Client: The target is a STAS domain-containing protein from Limnobacter: MITLDEKDNVLQAQVQAKVIDAKTAGLVRETLMEHVPRCRRFILDLQLCQLVDSGGLAGVVMLLKGMNANQCELVLCNLNKPVTSLFQLTRMDRLFKIEADVPAAQAYFKAQA

My starting design is a 63-residue minibinder: NSELNSDLEEFLEAIVKSGEAEEFVKLIKDLIKEGDEDSEEYKAVAEFAEKLERALKKRRKKQ

The predicted pose of the binder on its target:
């Protein structure tokens, strides 16, 4: 599932799945988009995620497209080495704002204020 | 780096095999169109999209 925590107008979502596939990514997108436009700043915390498959990656890119279309900002954090390598391999690290952990993602949003 | 290129080709084939390649290419192209097309970040992403399109075309020829 997905654990939500809202703080300082930033919605933090921690994915409770070890694998992000197309179904999990779709659920993440549906859940986060329910808070648009009330929330415009999102942190997606992948601390518990061990793997993102091809369907999952496509779904996360779809989430980014939806965020951009609604003038929302999305920061990813806590990517493990395999997931980081996937984003680098596919150049998705050039599309997403990626921070090391939740405090760094929060600091990113705070610096923009 | 030839090792990284081999991993990329394997991943591209997996996306094509999963049946998600056409949608993924469309998503990437839409993002590039909506963003700054001249940026180095989007150029790198466009290169990935082109490789995925070629992998999709190659698989269609084998069928």
């Amino acid at each position: 599932m997905i654990t939500l925590d809202e703080k300082d107008n930033v919605l933090q979502a921690q994915v409770q799945a070890k694998v992000i596939d197309a179904k999990t990514a779709g659920l993440v997108r549906e859940t986060l988009m329910e808070h648009v436009p009330r929330c415009r700043r999102f942190i997606l915390d992948l601390q518990l995620c061990q793997l993102v498959d091809s369907g999952g990656l496509a779904g996360v890119v779809m989430l980014l497209k939806g965020m951009n279309a609604n003038q929302c900002e999305l920061v990813l954090c806590n990517l493990n080495k395999p997931v980081t390598s996937l984003f680098q391999l596919t150049r998705m690290d050039r599309l997403f704002k990626i921070e090391a952990d939740v405090p760094a993602a929060q600091a990113y949003f705070k610096a923009q204020a | 780096n030839s090792e990284l290129n081999s991993d990329l080709e394997e991943f591209l084939e997996a996306i094509v095999k999963s049946g998600e390649a056409e949608e993924f290419v469309k998503l990437i192209k839409d993002l590039i169109k909506e963003g700054d097309e001249d940026s180095e970040e989007y150029k790198a992403v466009a290169e990935f999209a082109e490789k995925l399109e070629r992998a999709l075309k190659k698989r269609r020829k084998k069928q």

What is the site like?

Consultant: It is a mostly helical surface, with target L57, V61, M62, L86, M92 and L95 near the positively charged K65, R91 and R94. The starting binder has no reliable placement on the target. All structures and outcomes here are computed predictions, untested by experiment.

Client: Good or bad for binding: L8F+F24L?

Consultant: Neither, as predicted. Leucine and phenylalanine trade places between binder helices 1 and 2, and the binder still finds no definite position.

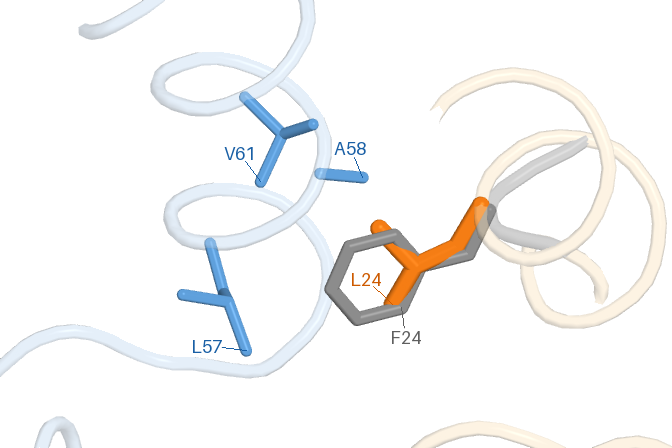
F24L near target L57, A58 and V61, with the old side chain gray, the new one orange and target residues blue. Each close-up shows one of several predicted models, with close polar atoms joined by dashes; the text counts only contacts that most of the models share.

Client: Quick sanity check on E23R: gain, loss, or wash?

Consultant: A predicted wash. The charge reverses on helix 2, and the arginine only grazes target M62. We keep the starting design.

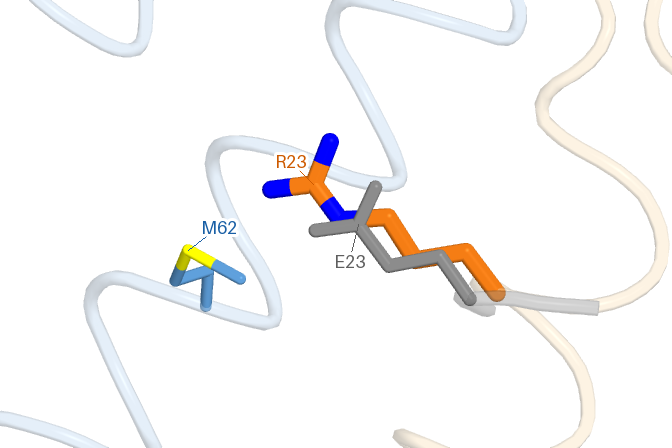
E23R with target M62.

Client: What's the binding verdict on E20K+E34R?

Consultant: Indifferent: no real predicted change. Both helix 2 acids become basic, but binder K20 finds no lasting partner and R34 merely brushes target A69.

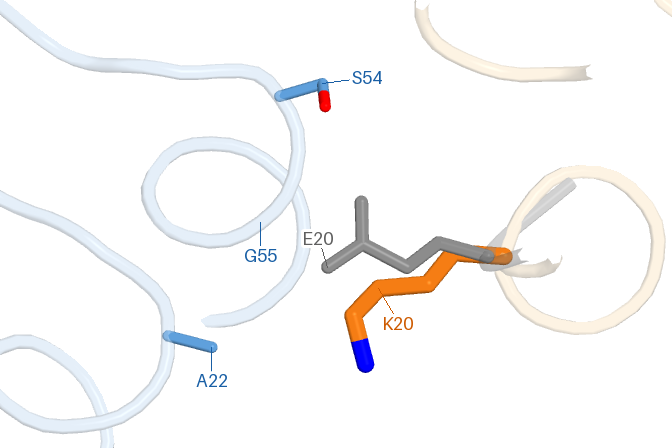
E20K with target A22, S54 and G55.

Client: Is the interaction likely to be reinforced by E20W+L27F?

Consultant: No, likely undermined, the predictions say. Helix 2 gains large aromatic rings, but with no dependable placement before or after, contacts cannot explain the loss.

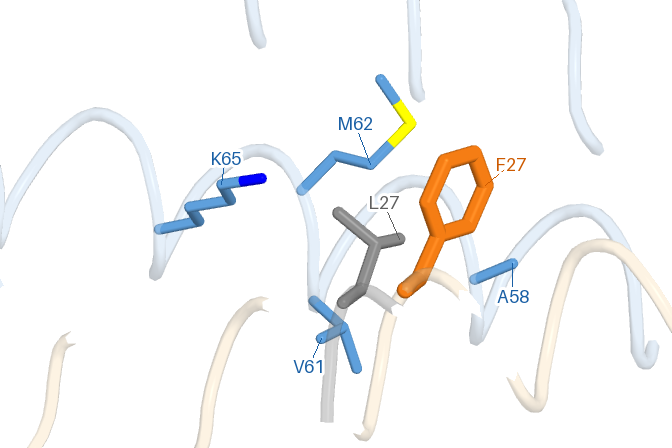
L27F with target A58, V61, M62 and K65.

Client: How does predicted affinity change with E20T+E41Q?

Consultant: It holds steady. Replacing acids on helices 2 and 3 with neutral polar side chains leaves the binder unsettled.

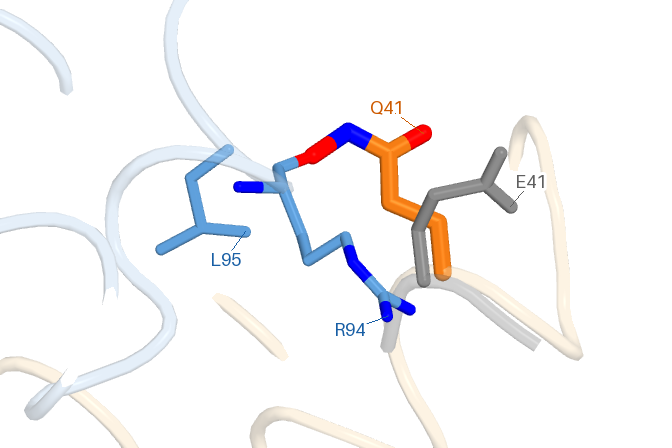
E41Q with target R94 and L95.

Client: Does L4P+A44G make this binder stickier?

Consultant: No, it is predicted to be about equally sticky. Proline and glycine, here in helices 1 and 3, tend to destabilize helices, but there is no defined interface to disrupt.

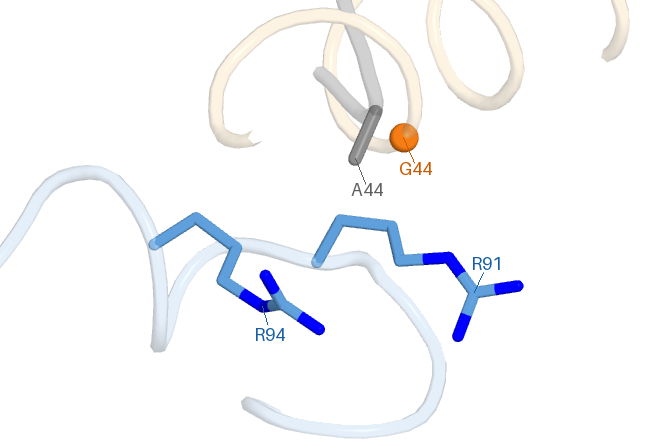
A44G with target R91 and R94.

Client: Good or bad for binding: E20D+V45F?

Consultant: Bad, as predicted. Helix 2 gets a shorter acid and helix 3 a bulky ring. The binder's position stays uncertain, so the cause is unclear.

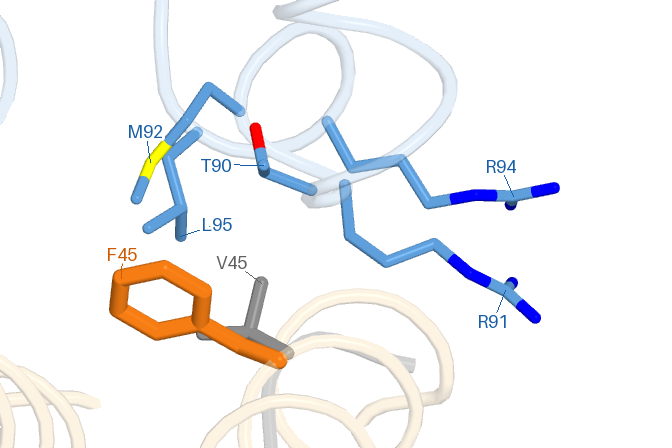
V45F with target T90, R91, M92, R94 and L95.

Client: Gain, loss, or wash for F11M?

Consultant: A computed wash. The flexible methionine on helix 1 rests against target L86, a chemically suitable partner, but brings no advantage.

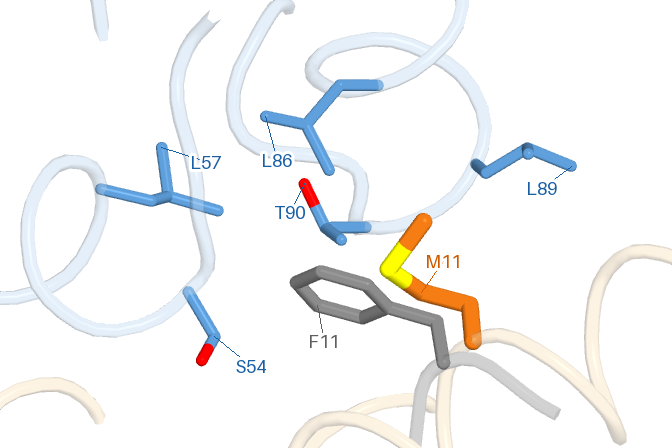
F11M with target S54, L57, L86, L89 and T90.

Client: What's the verdict on V45I+F48E?

Consultant: Unfavorable: weaker predicted binding. On helix 3, valine grows slightly and an aromatic ring becomes an acid. Losing hydrophobic surface may hurt, but no reliable contacts confirm that. The start remains the best design so far.

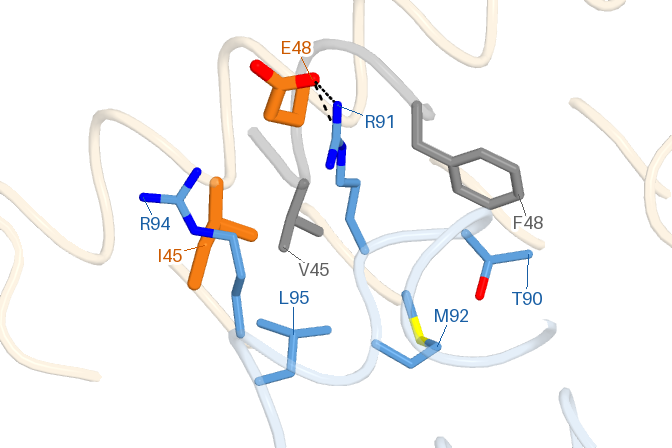
V45I+F48E with target T90, R91, M92, R94 and L95.

Client: Is the interaction likely to be reinforced by L27A+G35R?

Consultant: Yes, likely reinforced in the prediction, and the previously unplaced binder now docks. Binder A27, on helix 2, nestles against target M62 and K65. Binder R35, in the following loop, lies against target L95 and hydrogen-bonds to its backbone. The smaller side chain may let the helix approach while the arginine tethers the loop, though neither can be credited alone. This becomes the best design so far.

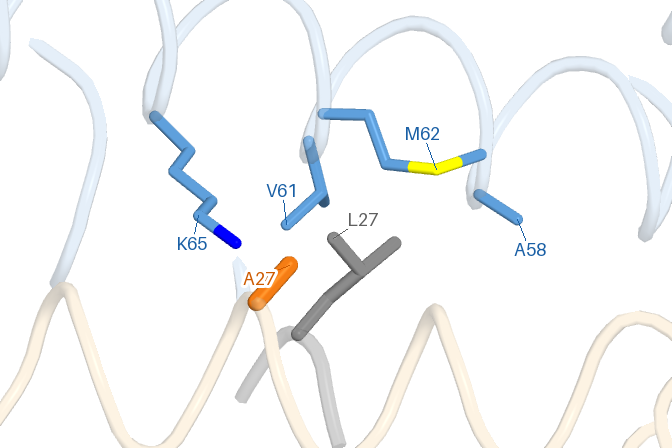
L27A with target A58, V61, M62 and K65.

Client: Describe the change in predicted affinity from F24L on that design.

Consultant: Predicted affinity rises, so we keep it. On helix 2, binder F24 touches target L57, A58, V61 and M92, whereas leucine touches only A58 and V61. Binder E20 also comes against target A58, while binder I28 loses target M92. Perhaps the smaller side chain seats the helix better. The same mutation brought no gain alongside L8F in the undocked binder, so its benefit seems to depend on context.

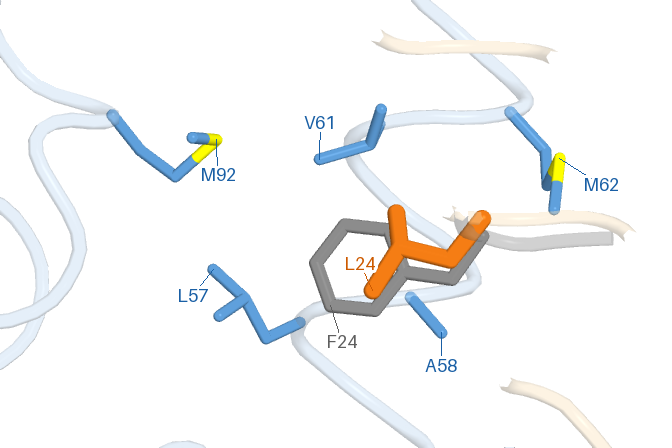
F24L with target L57, A58, V61, M62 and M92.

Client: Does A14R+E40P make it stickier?

Consultant: No, less sticky in the prediction. Before and after, binder position 14 on helix 1 only skims target S54, and position 40 on helix 3 skims target R94. However, binder R35 loses a hydrogen bond that it makes, in the best design so far, to target R94's backbone. Proline might disturb the helix and neighboring loop, but either mutation could be responsible.

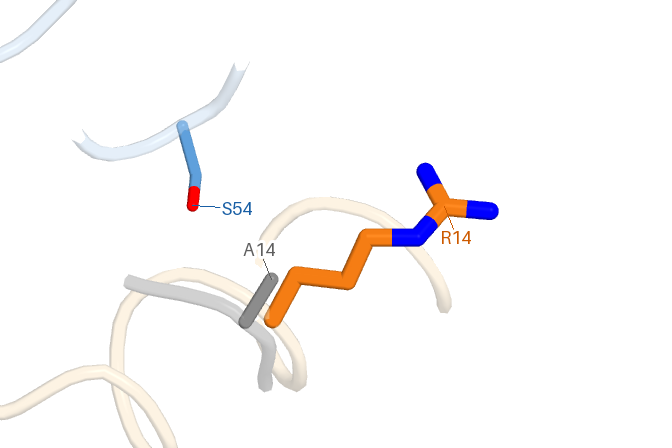
A14R with target S54.

Client: Good or bad for binding: E20L+E41K?

Consultant: Good, as predicted. On helix 2, binder E20 contacts target A58, and leucine covers G55 too. Those small residues offer no charge to pair with, which plausibly suits leucine. On helix 3, binder position 41 lies against target R94 with either charge.

Elsewhere, binder R35 shifts its hydrogen bond from the backbone of target R94 to that of L95, binder V45 gains target R91, and binder A27 eases off target M62. The credit cannot be divided, so both mutations join the best design so far.

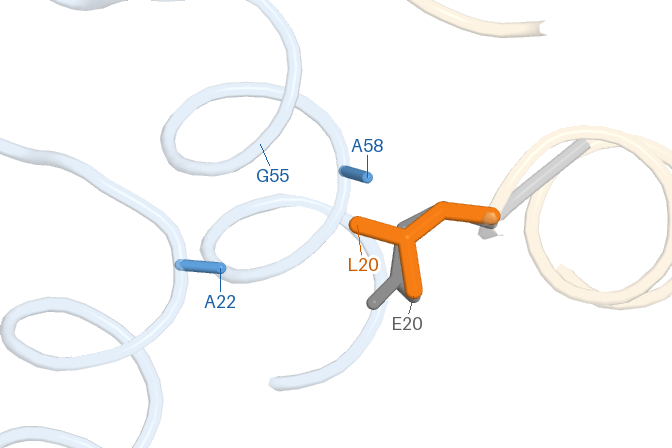
E20L with target A22, G55 and A58.

Client: Quick check on D30E: gain, loss, or wash?

Consultant: A predicted wash. Binder D30, on helix 2, both leans on target K65 and forms a salt bridge with it. Glutamate keeps the bridge without the packing, and binder K26 no longer sits near that like-charged lysine. Either acid seems to serve, and D30 stays.

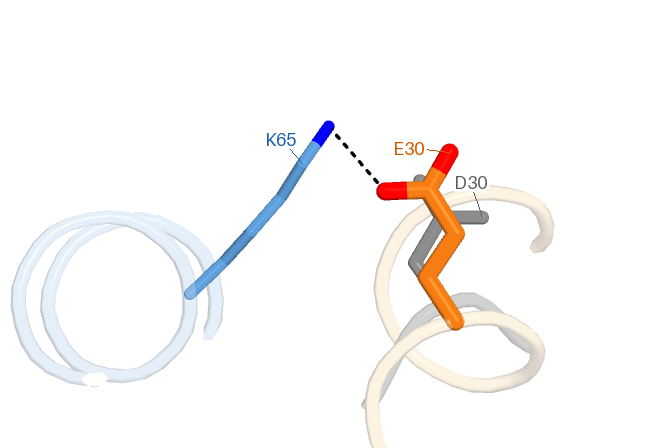
D30E with target K65.

Client: What's the binding verdict on E34T+A44D?

Consultant: Indifferent: no real predicted change. On helix 2, binder position 34 gives up a faint touch on target N68. On helix 3, aspartate keeps alanine's contact with target R91 and adds salt bridges to R91 and R94. Binder R35 gains packing against target L95, while binder K41 loses target R94. Exposed salt bridges compete with water, which may be why they bring no net gain here. Neither mutation is kept.

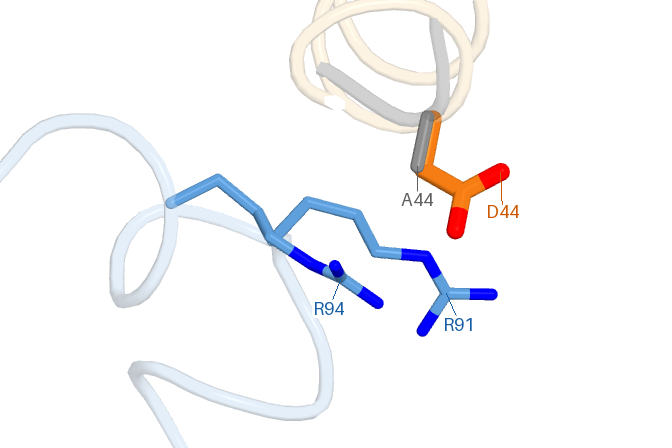
A44D with target R91 and R94.

Client: Is the interaction likely to be reinforced by L31I?

Consultant: No, likely left as is, going by the prediction. Binder L31, on helix 2, sits among target L64, K65, N68 and L95, and isoleucine keeps all but N68. Binder L20 also loses target G55, and binder K41 loses target R94. The spot appears to tolerate either hydrophobic shape, and leucine stays.

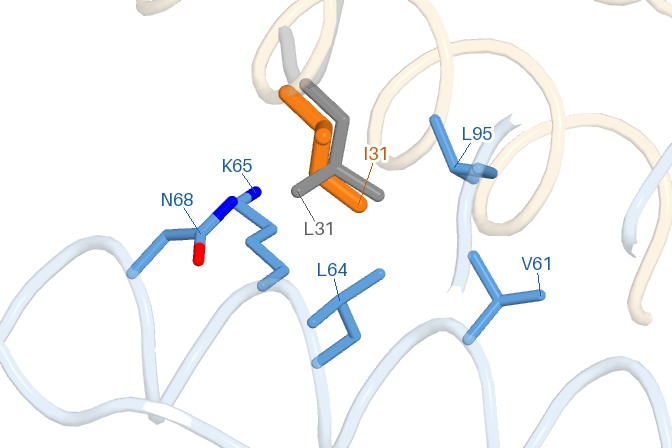
L31I with target V61, L64, K65, N68 and L95.

Client: What happens to predicted affinity with A27V?

Consultant: It holds steady. Alanine now only grazes target V61, M62 and K65, while valine presses against them. But target K65 trades its salt bridge with binder D30 for one with binder E34 and is no longer near binder K26, and binder L20 loses target G55. The gains and losses may cancel, so alanine stays.

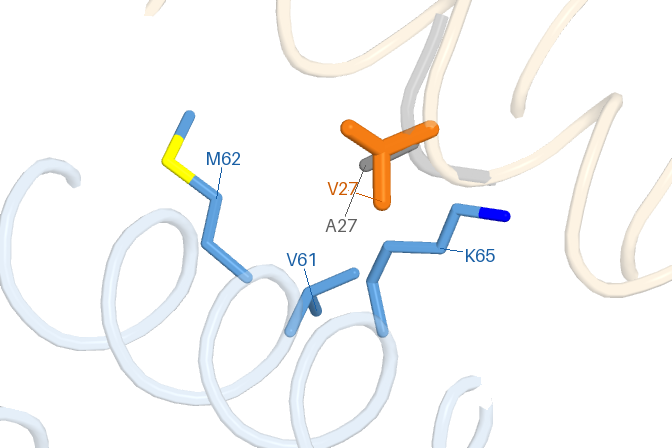
A27V with target V61, M62 and K65.

Client: Which design is best overall?

Consultant: The one carrying E20L+F24L+L27A+G35R+E41K, with far better predicted binding than the start and a confidently modelled interface: NSELNSDLEEFLEAIVKSGLAEELVKAIKDLIKERDEDSEKYKAVAEFAEKLERALKKRRKKQ

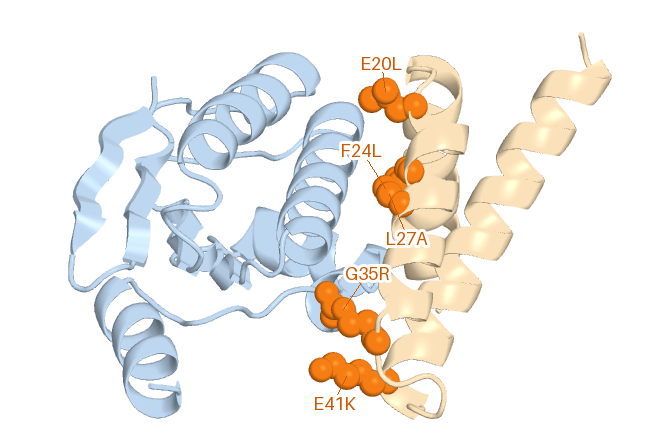
The final complex, with the target pale blue, the binder pale orange and side chains that differ from the start as orange spheres.

Client: So what does this target want from a binder?

Consultant: The predictions favor a broad hydrophobic face with polar contacts at its edge. On binder helix 2, that means leucines at 20 and 24 over target G55, A58 and V61, I28 against target M92, and leucine or isoleucine at 31 by target L64 and L95. Binder position 27 works with a small side chain, alanine or valine. An acid at binder 30 pairs with target K65, and arginine at binder 35 reaches the backbone of target L95.

On helix 1, binder F11 spans target D53, S54, L57, L86 and T90, flanked by binder L8 and I15. On helix 3, binder K41, Y42, A44, V45 and F48 cover the target's T90, R91, M92, R94 and L95. These are modelled contacts, mostly not tested singly.

The predictions disfavor phenylalanine at binder 24 once docked. They also argue against E20W+L27F, E20D+V45F, V45I+F48E and A14R+E40P, though only as pairs, and all but the last in an undocked binder. Extra salt bridges or tighter packing do not by themselves promise stronger predicted binding.